Engineer: A phenylalanine on one of the target's helices stands out at this site. The protein is a bacterial CBS domain-containing protein, and the binder is a 63-residue minibinder.

Target: MFSKMNEKSASAKSRLRCREIMTDNVLTTTGVMSLRDAAQMMKDGDIGVLPVVEQKTNKLVGIVTDRDIVVRAVAVGKGADAIVAEAMTTELFTAKPDDFAFEAIRTMGERQVRRIPIVDEAGVLQGIVSMADIALEMEDEREIAETLEEISSGASFWKKG

Starting binder: QEREREREGLFSLLLGALEENDEEIFTTLEFDHVERIFTLYVKDADGTVLETFTLPLDGDDNY

Structure prediction before any mutation:
């Protein structure tokens, strides 16, 4: 995704949209799932966050993190049979697939969140924009560019030599 | 397996450009991989920074 953008084409380029940078194959949970089962999903998926959706509609109703489980359940003496709704965050900052990526990233800074769920007009979860994923993509693109520059410089050297 | 990311702490990505009020406005995202901080810049065509927002990758945020 990000490999398609560079400063050389800035004046004529379309702006990136959330649908172009979001992760759309996202594991989800429901509010009635036990915290034990939610933690198991986090462990098995090697992830620290689960969007919480209404089962029948897939509408977003919350987000629960591994930190939420620790701080809001374990630390206050709730057992693993407590449910996701007891630990989840329900005041969410979201964006739509056609919103500009810039606006979602700006919201992360303003609201001090590192993820923005992407929902359609009906509130159905479409994906998540994550700063961690953006950081990994930007690092990968930089490393590829530097490798190509080294090869090009080496080829130029051998031609002269 | 993690690649070496310590050669330089800073790189940037152009997120978009638009023309508004006869002025091109550019948004760029920088990531400092040593400090693990994102900085979002809003710039004019001359490179003058109009707005700046920062977000640490790590922290005690809600989500």
């Amino acid at each position: 995704m990000f490999s398609k953008m560079n400063e050389k084409s800035a004046s004529a380029k379309s702006r990136l949209r959330c649908r172009e940078i979001m992760t759309d194959n996202v594991l989800t949970t429901t509010g009635v799932m036990s915290l034990r089962d939610a933690a198991q999903m986090m462990k098995d998926g090697d992830i620290g966050v689960l969007p919480v959706v209404e089962q029948k509609t897939n509408k977003l109703v919350g987000i629960v993190t591994d930190r939420d489980i620790v701080v809001r359940a374990v630390a206050v003496g709730k057992g693993a049979d407590a449910i996701v709704a007891e630990a989840m965050t329900t005041e969410l900052f979201t964006a739509k697939p056609d919103d500009f990526a810039f606006e979602a990233i700006r919201t992360m800074g303003e609201r001090q969140v590192r993820r923005i769920p992407i929902v359609d007009e009906a509130g159905v979860l479409q994906g998540i924009v994550s700063m961690a994923d953006i950081a990994l993509e930007m690092e990968d693109e930089r490393e590829i560019a530097e490798t190509l520059e080294e090869i090009s410089s080496g080829a130029s050297f051998w031609k002269k030599g | 397996q993690e690649r070496e990311r310590e050669r330089e702490g800073l790189f940037s990505l152009l997120l978009g450009a638009l023309e508004e009020n006869d002025e091109e406005i550019f948004t760029t995202l920088e990531f400092d991989h040593v400090e693990r901080i994102f900085t979002l810049y809003v710039k004019d065509a001359d490179g003058t920074v109009l707005e700046t927002f920062t977000l640490p990758l790590d922290g005690d945020d809600n989500y």

Each candidate makes swaps in the baseline, the best binder so far. What are the answers based on?

Analyst: All structures and outcomes here are computed, and none is measured in a lab. The starting binder has no reliable placement on the target.

Engineer: Then there are no contacts to go on for F26→I/F31→L/L55→H, all in binder strands. Is it correct that this candidate outperforms the baseline?

Analyst: Incorrect; it is predicted to underperform. Its placement is also uncertain, so contacts offer no explanation.

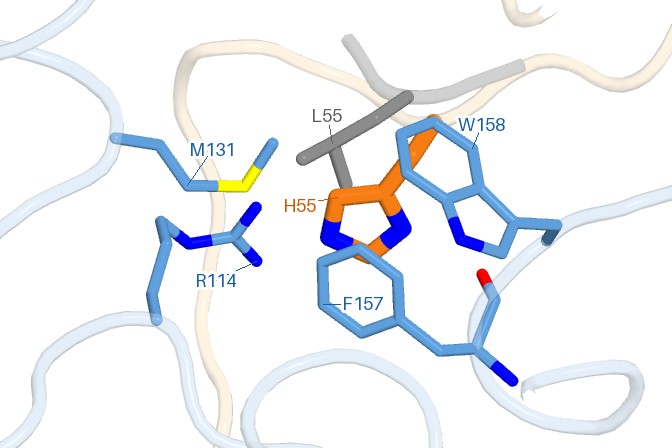
L55→H near target R114, M131, F157 and W158, with the old binder overlaid on the new pose; old side chains are gray, new ones orange and target residues blue. Here and below, any dashes link polar atoms that lie close in one sampled model; the text follows the consensus of the predictions, so the two can differ.

Engineer: With F11→V/S12→Y in the first strand, would the complex be more or less stable?

Analyst: About equally stable, as modelled, and still without a dependable pose.

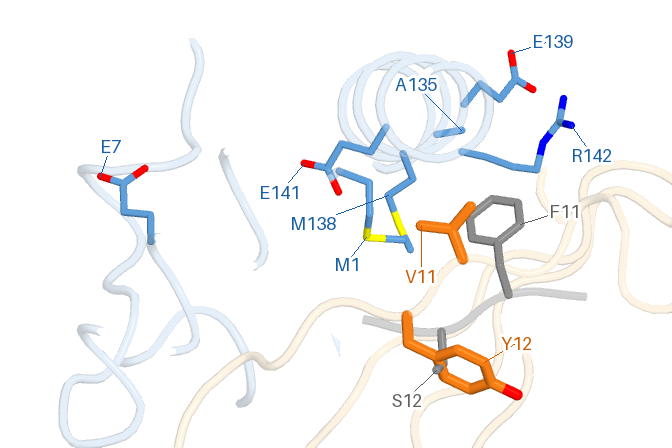
F11→V/S12→Y near target A135, M138, E139 and R142.

Engineer: Does F26→K/F31→L/L57→F, in the third strand and a late loop, improve affinity?

Analyst: No, predicted affinity drops, and the pose remains unresolved. Both losing candidates contain F31→L, but neither isolates it.

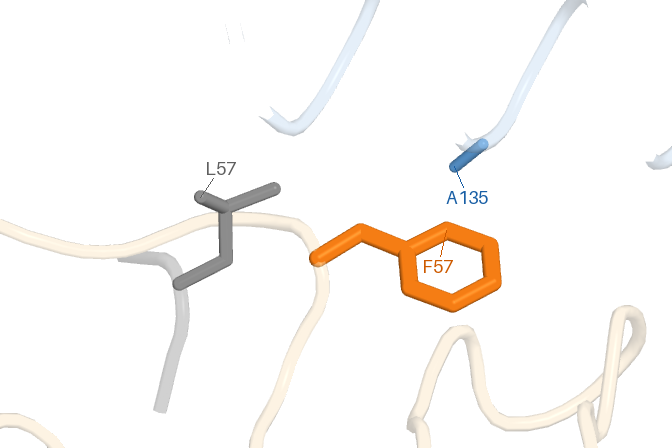
L57→F near target A135, with the old binder overlaid on the new pose.

Engineer: L15→F/T27→P alters a loop and the third strand, again with no known contacts. True or false: it binds less well than the baseline.

Analyst: False; it is predicted to bind better, and becomes the baseline. A credible pose appears. Binder F15 lies against target S14, F102 and I105, with a backbone hydrogen bond to S14, while binder P27 also meets F102. The two rings plausibly bury a hydrophobic patch, though their shares can't be separated.

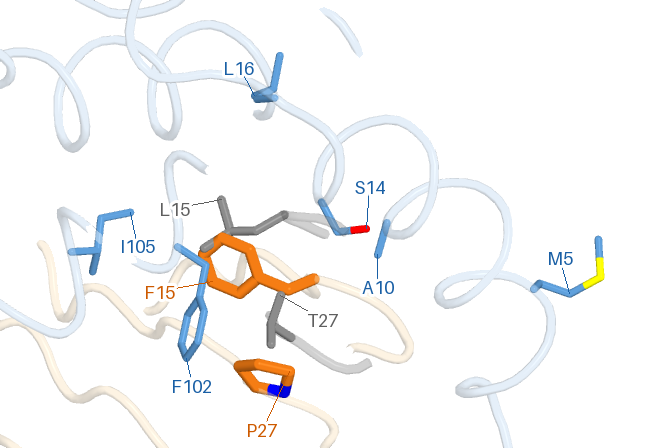
L15→F/T27→P near target S14, F102 and I105.

Engineer: Binder F38, in the fourth strand, rests on target M131, I134 and A135, and loop residue D61 forms a salt bridge with target R114. Is F38→Y/D61→T favourable?

Analyst: No, it is predicted to be unfavourable, and the pose becomes unreliable. Burying a hydroxyl among nonpolar side chains could be costly, as could removing the charge.

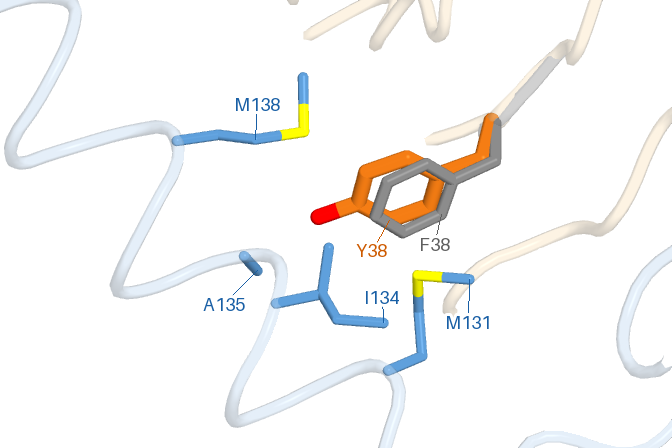
F38→Y near target M131, I134, A135 and M138.

Engineer: Next is G16→Q/E20→D/D60→E. Binder loop residue G16 grazes target A10 and S11, E20 in the second strand pairs with target R106, and loop residue D60 has a backbone hydrogen bond to target R67. Does this outperform the baseline?

Analyst: It is predicted to underperform badly, with no trustworthy pose. The loop may need glycine's flexibility, or the shorter aspartate may miss R106, but neither idea is tested alone.

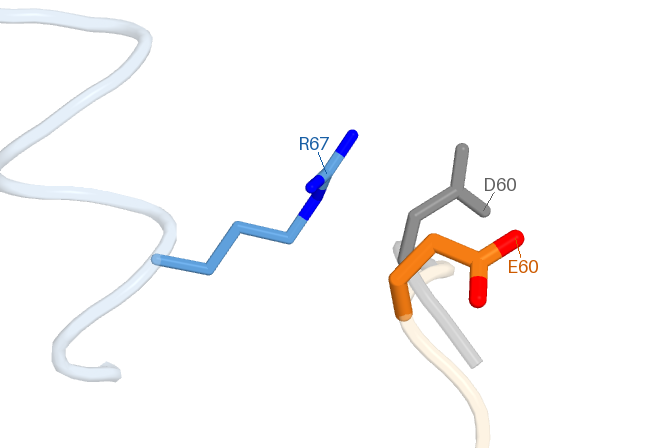
D60→E near target R67.

Engineer: E20→V/G59→L changes that same partner of target R106, plus a loop glycine that brushes target R114. More or less stable?

Analyst: Less stable, by prediction, and the placement is again uncertain. Valine cannot form the salt bridge, and leucine may strain the loop. Both candidates altering E20 lose, but each also replaces a glycine.

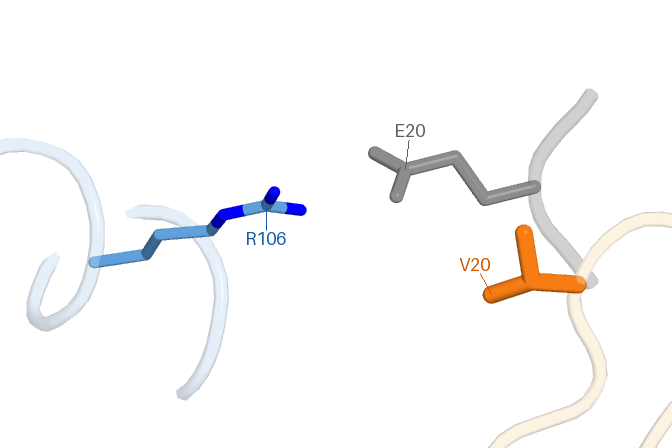
E20→V near target R106.

Engineer: Binder L18, in the second strand, touches target F102. Does L18→F improve affinity?

Analyst: Yes, predicted affinity improves greatly, and this becomes the baseline. F18 reaches target R15 and F100 as well as F102, while binder L40 moves from F102 to I105. This swap stands alone, so it earns the credit. The broader ring probably covers the aromatic patch more fully, and arginine is a good neighbour for a ring face.

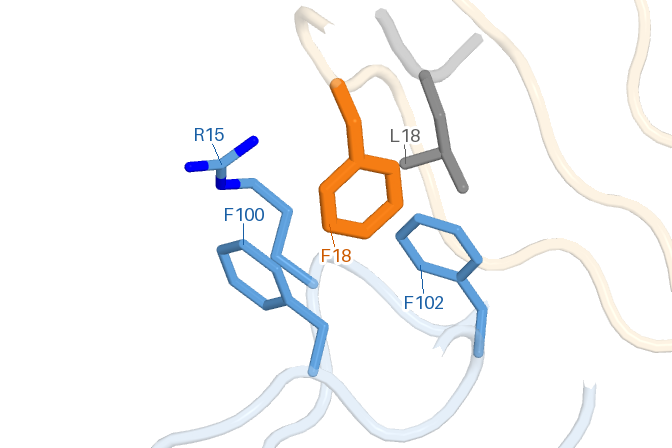
L18→F near target R15, F100 and F102.

Engineer: Binder L55, in the fifth strand, contacts target M108, Q112, R114 and M131. True or false: L55→I weakens binding.

Analyst: False; modelled binding is just as good, and the baseline stays. I55 keeps M108 and M131 and trades the others for I105 and G109. Either hydrophobic shape seems to fit.

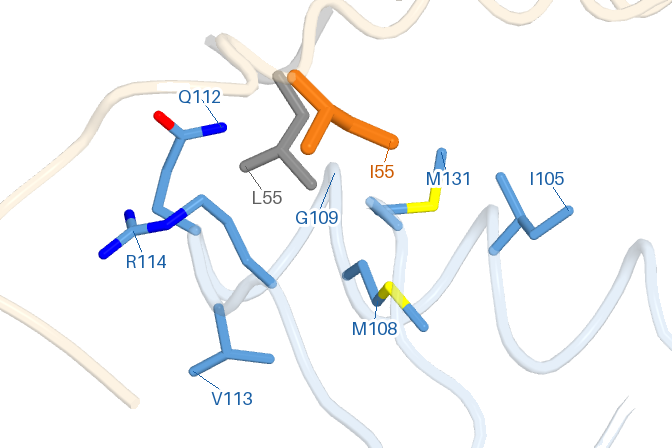
L55→I near target I105, M108, G109 and M131.

Engineer: Is F11→L/L55→I favourable? L55 has those same partners, and binder F11 lies on target M138 and R142.

Analyst: No, the prediction is unfavourable. L11 keeps only M138, and I55 meets M108, G109 and M131. The pose shifts: binder L13 gains target L16 and binder L10 gains E137, but binder L29 leaves I105, and binder F31 and H33 leave E139. Since L55→I alone is neutral, suspicion falls on F11→L, at least in this combination.

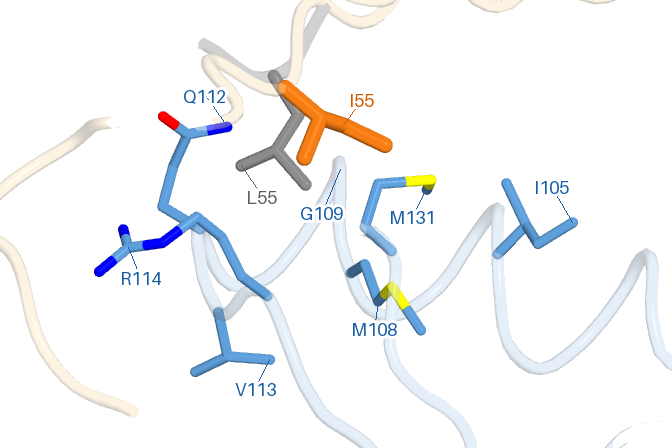
L55→I near target M108, G109 and M131.

Engineer: Now V42→I/L55→I/D60→P. Binder V42, in the fourth strand, has no persistent contact, L55 sits as before, and D60 skims target R67. Is it correct that this outperforms the baseline?

Analyst: Correct, according to the prediction, and all three swaps carry forward. I55 sits as it does when swapped alone. I42 lightly touches target F102 and R106, and P60 skims R67 and R114. Binder G59 gains a backbone hydrogen bond to R114 and binder D61 settles against that arginine, although binder E51 loses its salt bridge to R106. Proline may shape the loop around R114, but I42 could contribute too.

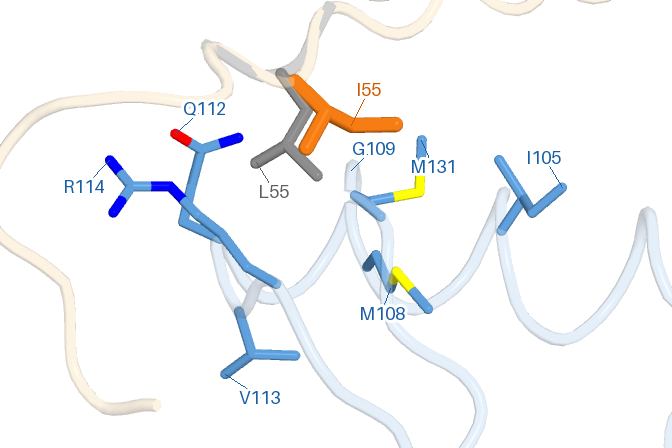
L55→I near target I105, M108, G109, R114 and M131.

Engineer: Binder F53, in the fifth strand, covers target R106, G109 and E110. Would F53→Y make the complex more or less stable?

Analyst: About equally stable in the model, so it isn't kept. Tyrosine covers the same residues, and binder E51 regains its bridge to R106. These fairly polar surroundings seem to accommodate a hydroxyl.

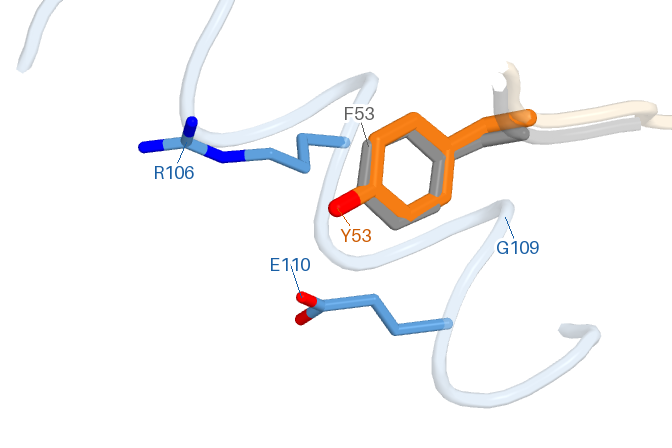
F53→Y near target R106, G109 and E110.

Engineer: F53→Y/D61→S repeats that swap and replaces the aspartate that leans on target R114 and forms a salt bridge with it. Does affinity improve?

Analyst: No, predicted affinity is steady. Y53 behaves as before. S61 still touches R114 and hydrogen-bonds to the backbone of target Q112, perhaps offsetting the missing bridge. The charge looks dispensable here, which casts some suspicion on F38→Y in the earlier pair, although that involves threonine and another baseline.

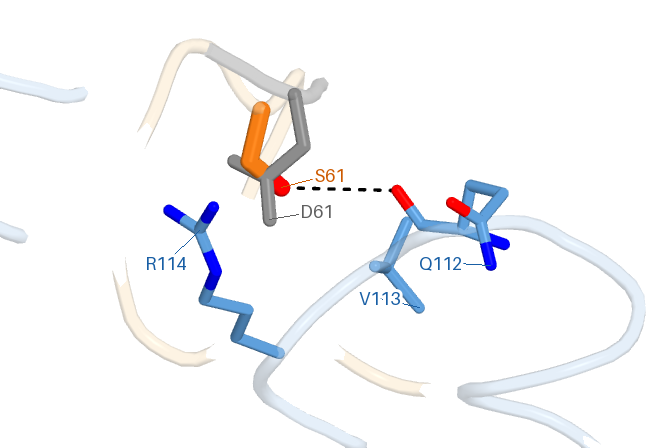
D61→S near target Q112, V113 and R114.

Engineer: In the first strand, binder F11 now spans target M138, E139 and R142, and binder L13 touches target K13. True or false: F11→L/L13→I binds less well.

Analyst: False; it is expected to bind just as well. L11 retains M138 and R142, and I13 turns to M138, possibly compensating for the smaller neighbour. So leucine at binder position 11 isn't always harmful.

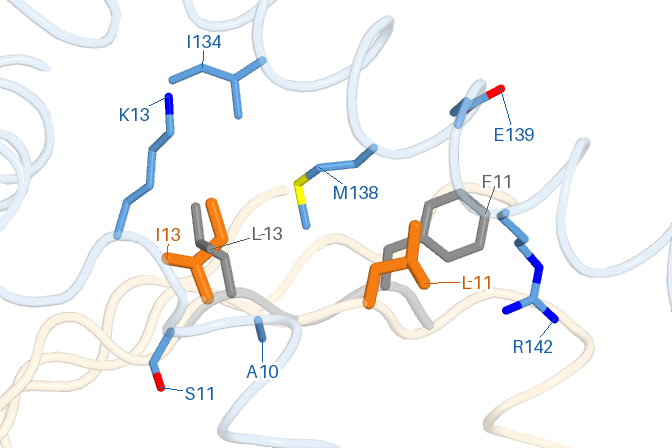
F11→L/L13→I near target K13, M138, E139 and R142.

Engineer: Is H33→Y/F53→Q favourable? Binder loop residue H33 touches target E139, and F53 covers target R106, G109 and E110.

Analyst: Neutral, as computed. Y33 moves to R142. Q53 keeps the same partners and adds a hydrogen bond to the E110 backbone, so a ring seems optional there. Other contacts rearrange without net benefit.

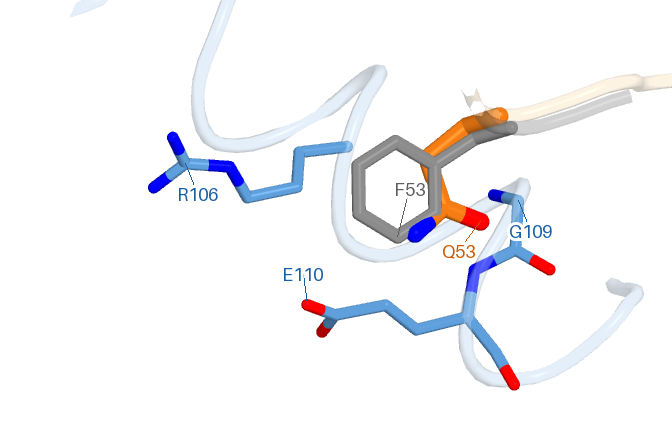
F53→Q near target R106, G109 and E110.

Engineer: F11→I/Y41→R changes the residue on target M138, E139 and R142, plus a fourth-strand residue with no lasting contact. Does it outperform the baseline?

Analyst: Predicted performance is on par. I11 keeps those partners, and R41 stays off the target. An aliphatic side chain apparently serves at position 11.

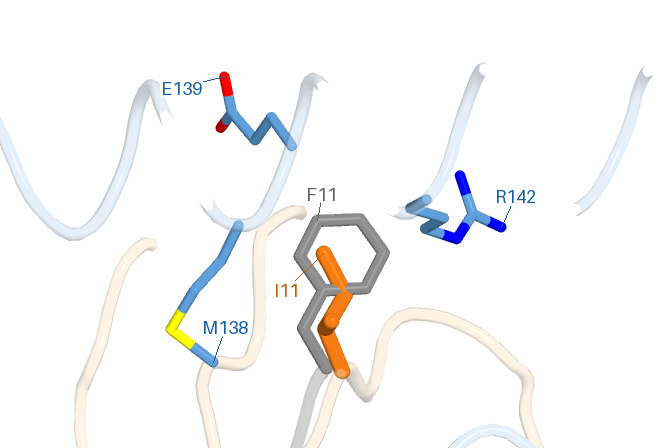
F11→I near target M138, E139 and R142.

Engineer: Binder T54, in the fifth strand, hydrogen-bonds through its backbone to target Q112. More or less stable with T54→K?

Analyst: About equally stable, by prediction. Lysine keeps the bond, presumably because it doesn't depend on the side chain.

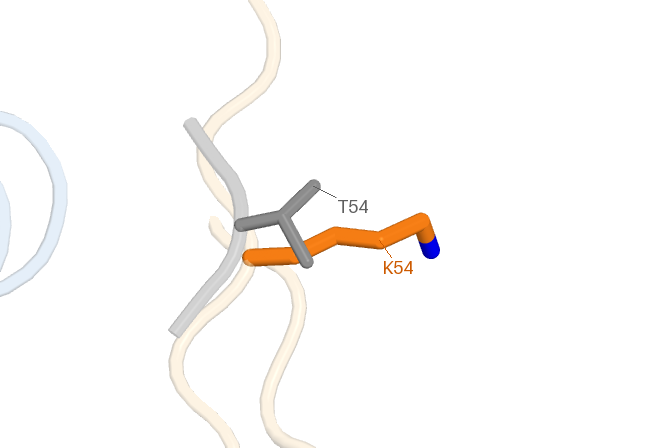
T54→K, with no target residue close enough to draw.

Engineer: Binder E8, in the opening helix, only brushes target R142 and E146, and E51, in the fifth strand, brushes target R106. Does E8→K/E51→Y improve affinity?

Analyst: No, predicted affinity drops sharply. Neither new residue holds a contact. Binder L29 leaves target M131, but that also happens in neutral candidates, so contacts explain little. Losing negative charge near the target's arginines is one possible cause.

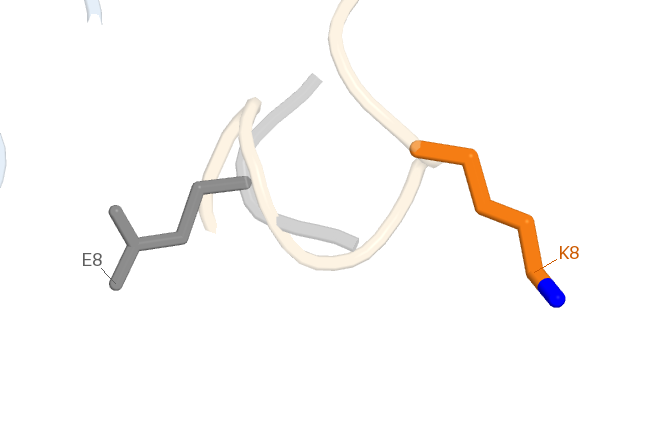
E8→K, with the old binder overlaid on the new pose and no target residue close enough to draw.

Engineer: F11→M/E30→Q alters the binder's contact with target M138, E139 and R142, and a third-strand residue with no regular partner. True or false: it binds less well.

Analyst: False; predicted binding is just as good. M11 preserves those contacts, probably by supplying similar hydrophobic bulk, and Q30 remains uninvolved.

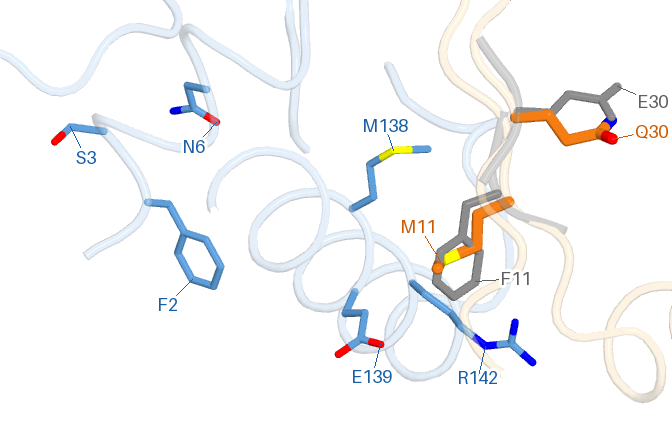
F11→M/E30→Q near target M138, E139 and R142.

Engineer: Which design comes out best overall?

Analyst: The one carrying L15→F/L18→F/T27→P/V42→I/L55→I/D60→P. It is predicted to bind far better than the start, with a confidently modelled interface.

Final binder: QEREREREGLFSLLFGAFEENDEEIFPTLEFDHVERIFTLYIKDADGTVLETFTIPLDGPDNY

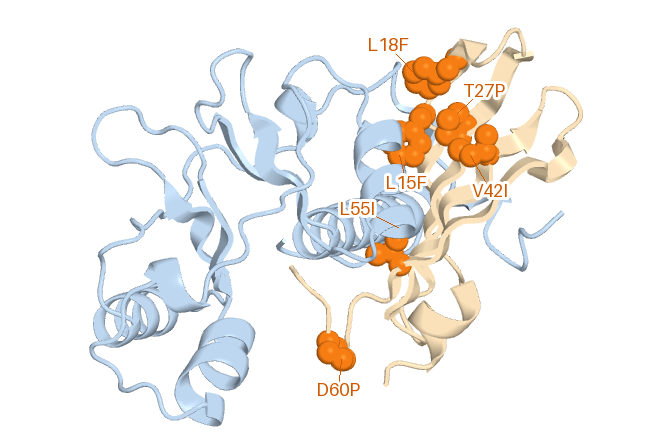
The final complex, with the target pale blue, the binder pale orange and side chains that differ from the start as orange spheres.

Engineer: What does this target want from a binder?

Analyst: The predictions favour hydrophobic cover around target F102, supplied by binder F15, F18, I25 and P27, with the clearest evidence for an aromatic ring at 18. Nonpolar side chains at binder 29, 31, 38, 40, 55 and 57 extend that cover across target I105, M108 and the helix from M131 to M138.

Backbone hydrogen bonds hold the edges. Binder S12, L14 and F15 pair with target S11, K13 and R15, and binder residues 56 to 59 engage target R114. Binder Y63 adds backbone bonds to R114 and R115 and nestles against target I63, L92 and V113, though no candidate tests it. Binder E20 supplies an acid for target R106.

There is latitude at binder 11 among sizeable hydrophobic residues, though leucine depends on context. Position 53 accepts tyrosine or glutamine, 54 lysine and 61 serine. The predictions argue against adding a hydroxyl at 38, replacing G16 or G59, altering E20, or removing the acids at 8 and 51 together, although each of those warnings comes from combined swaps.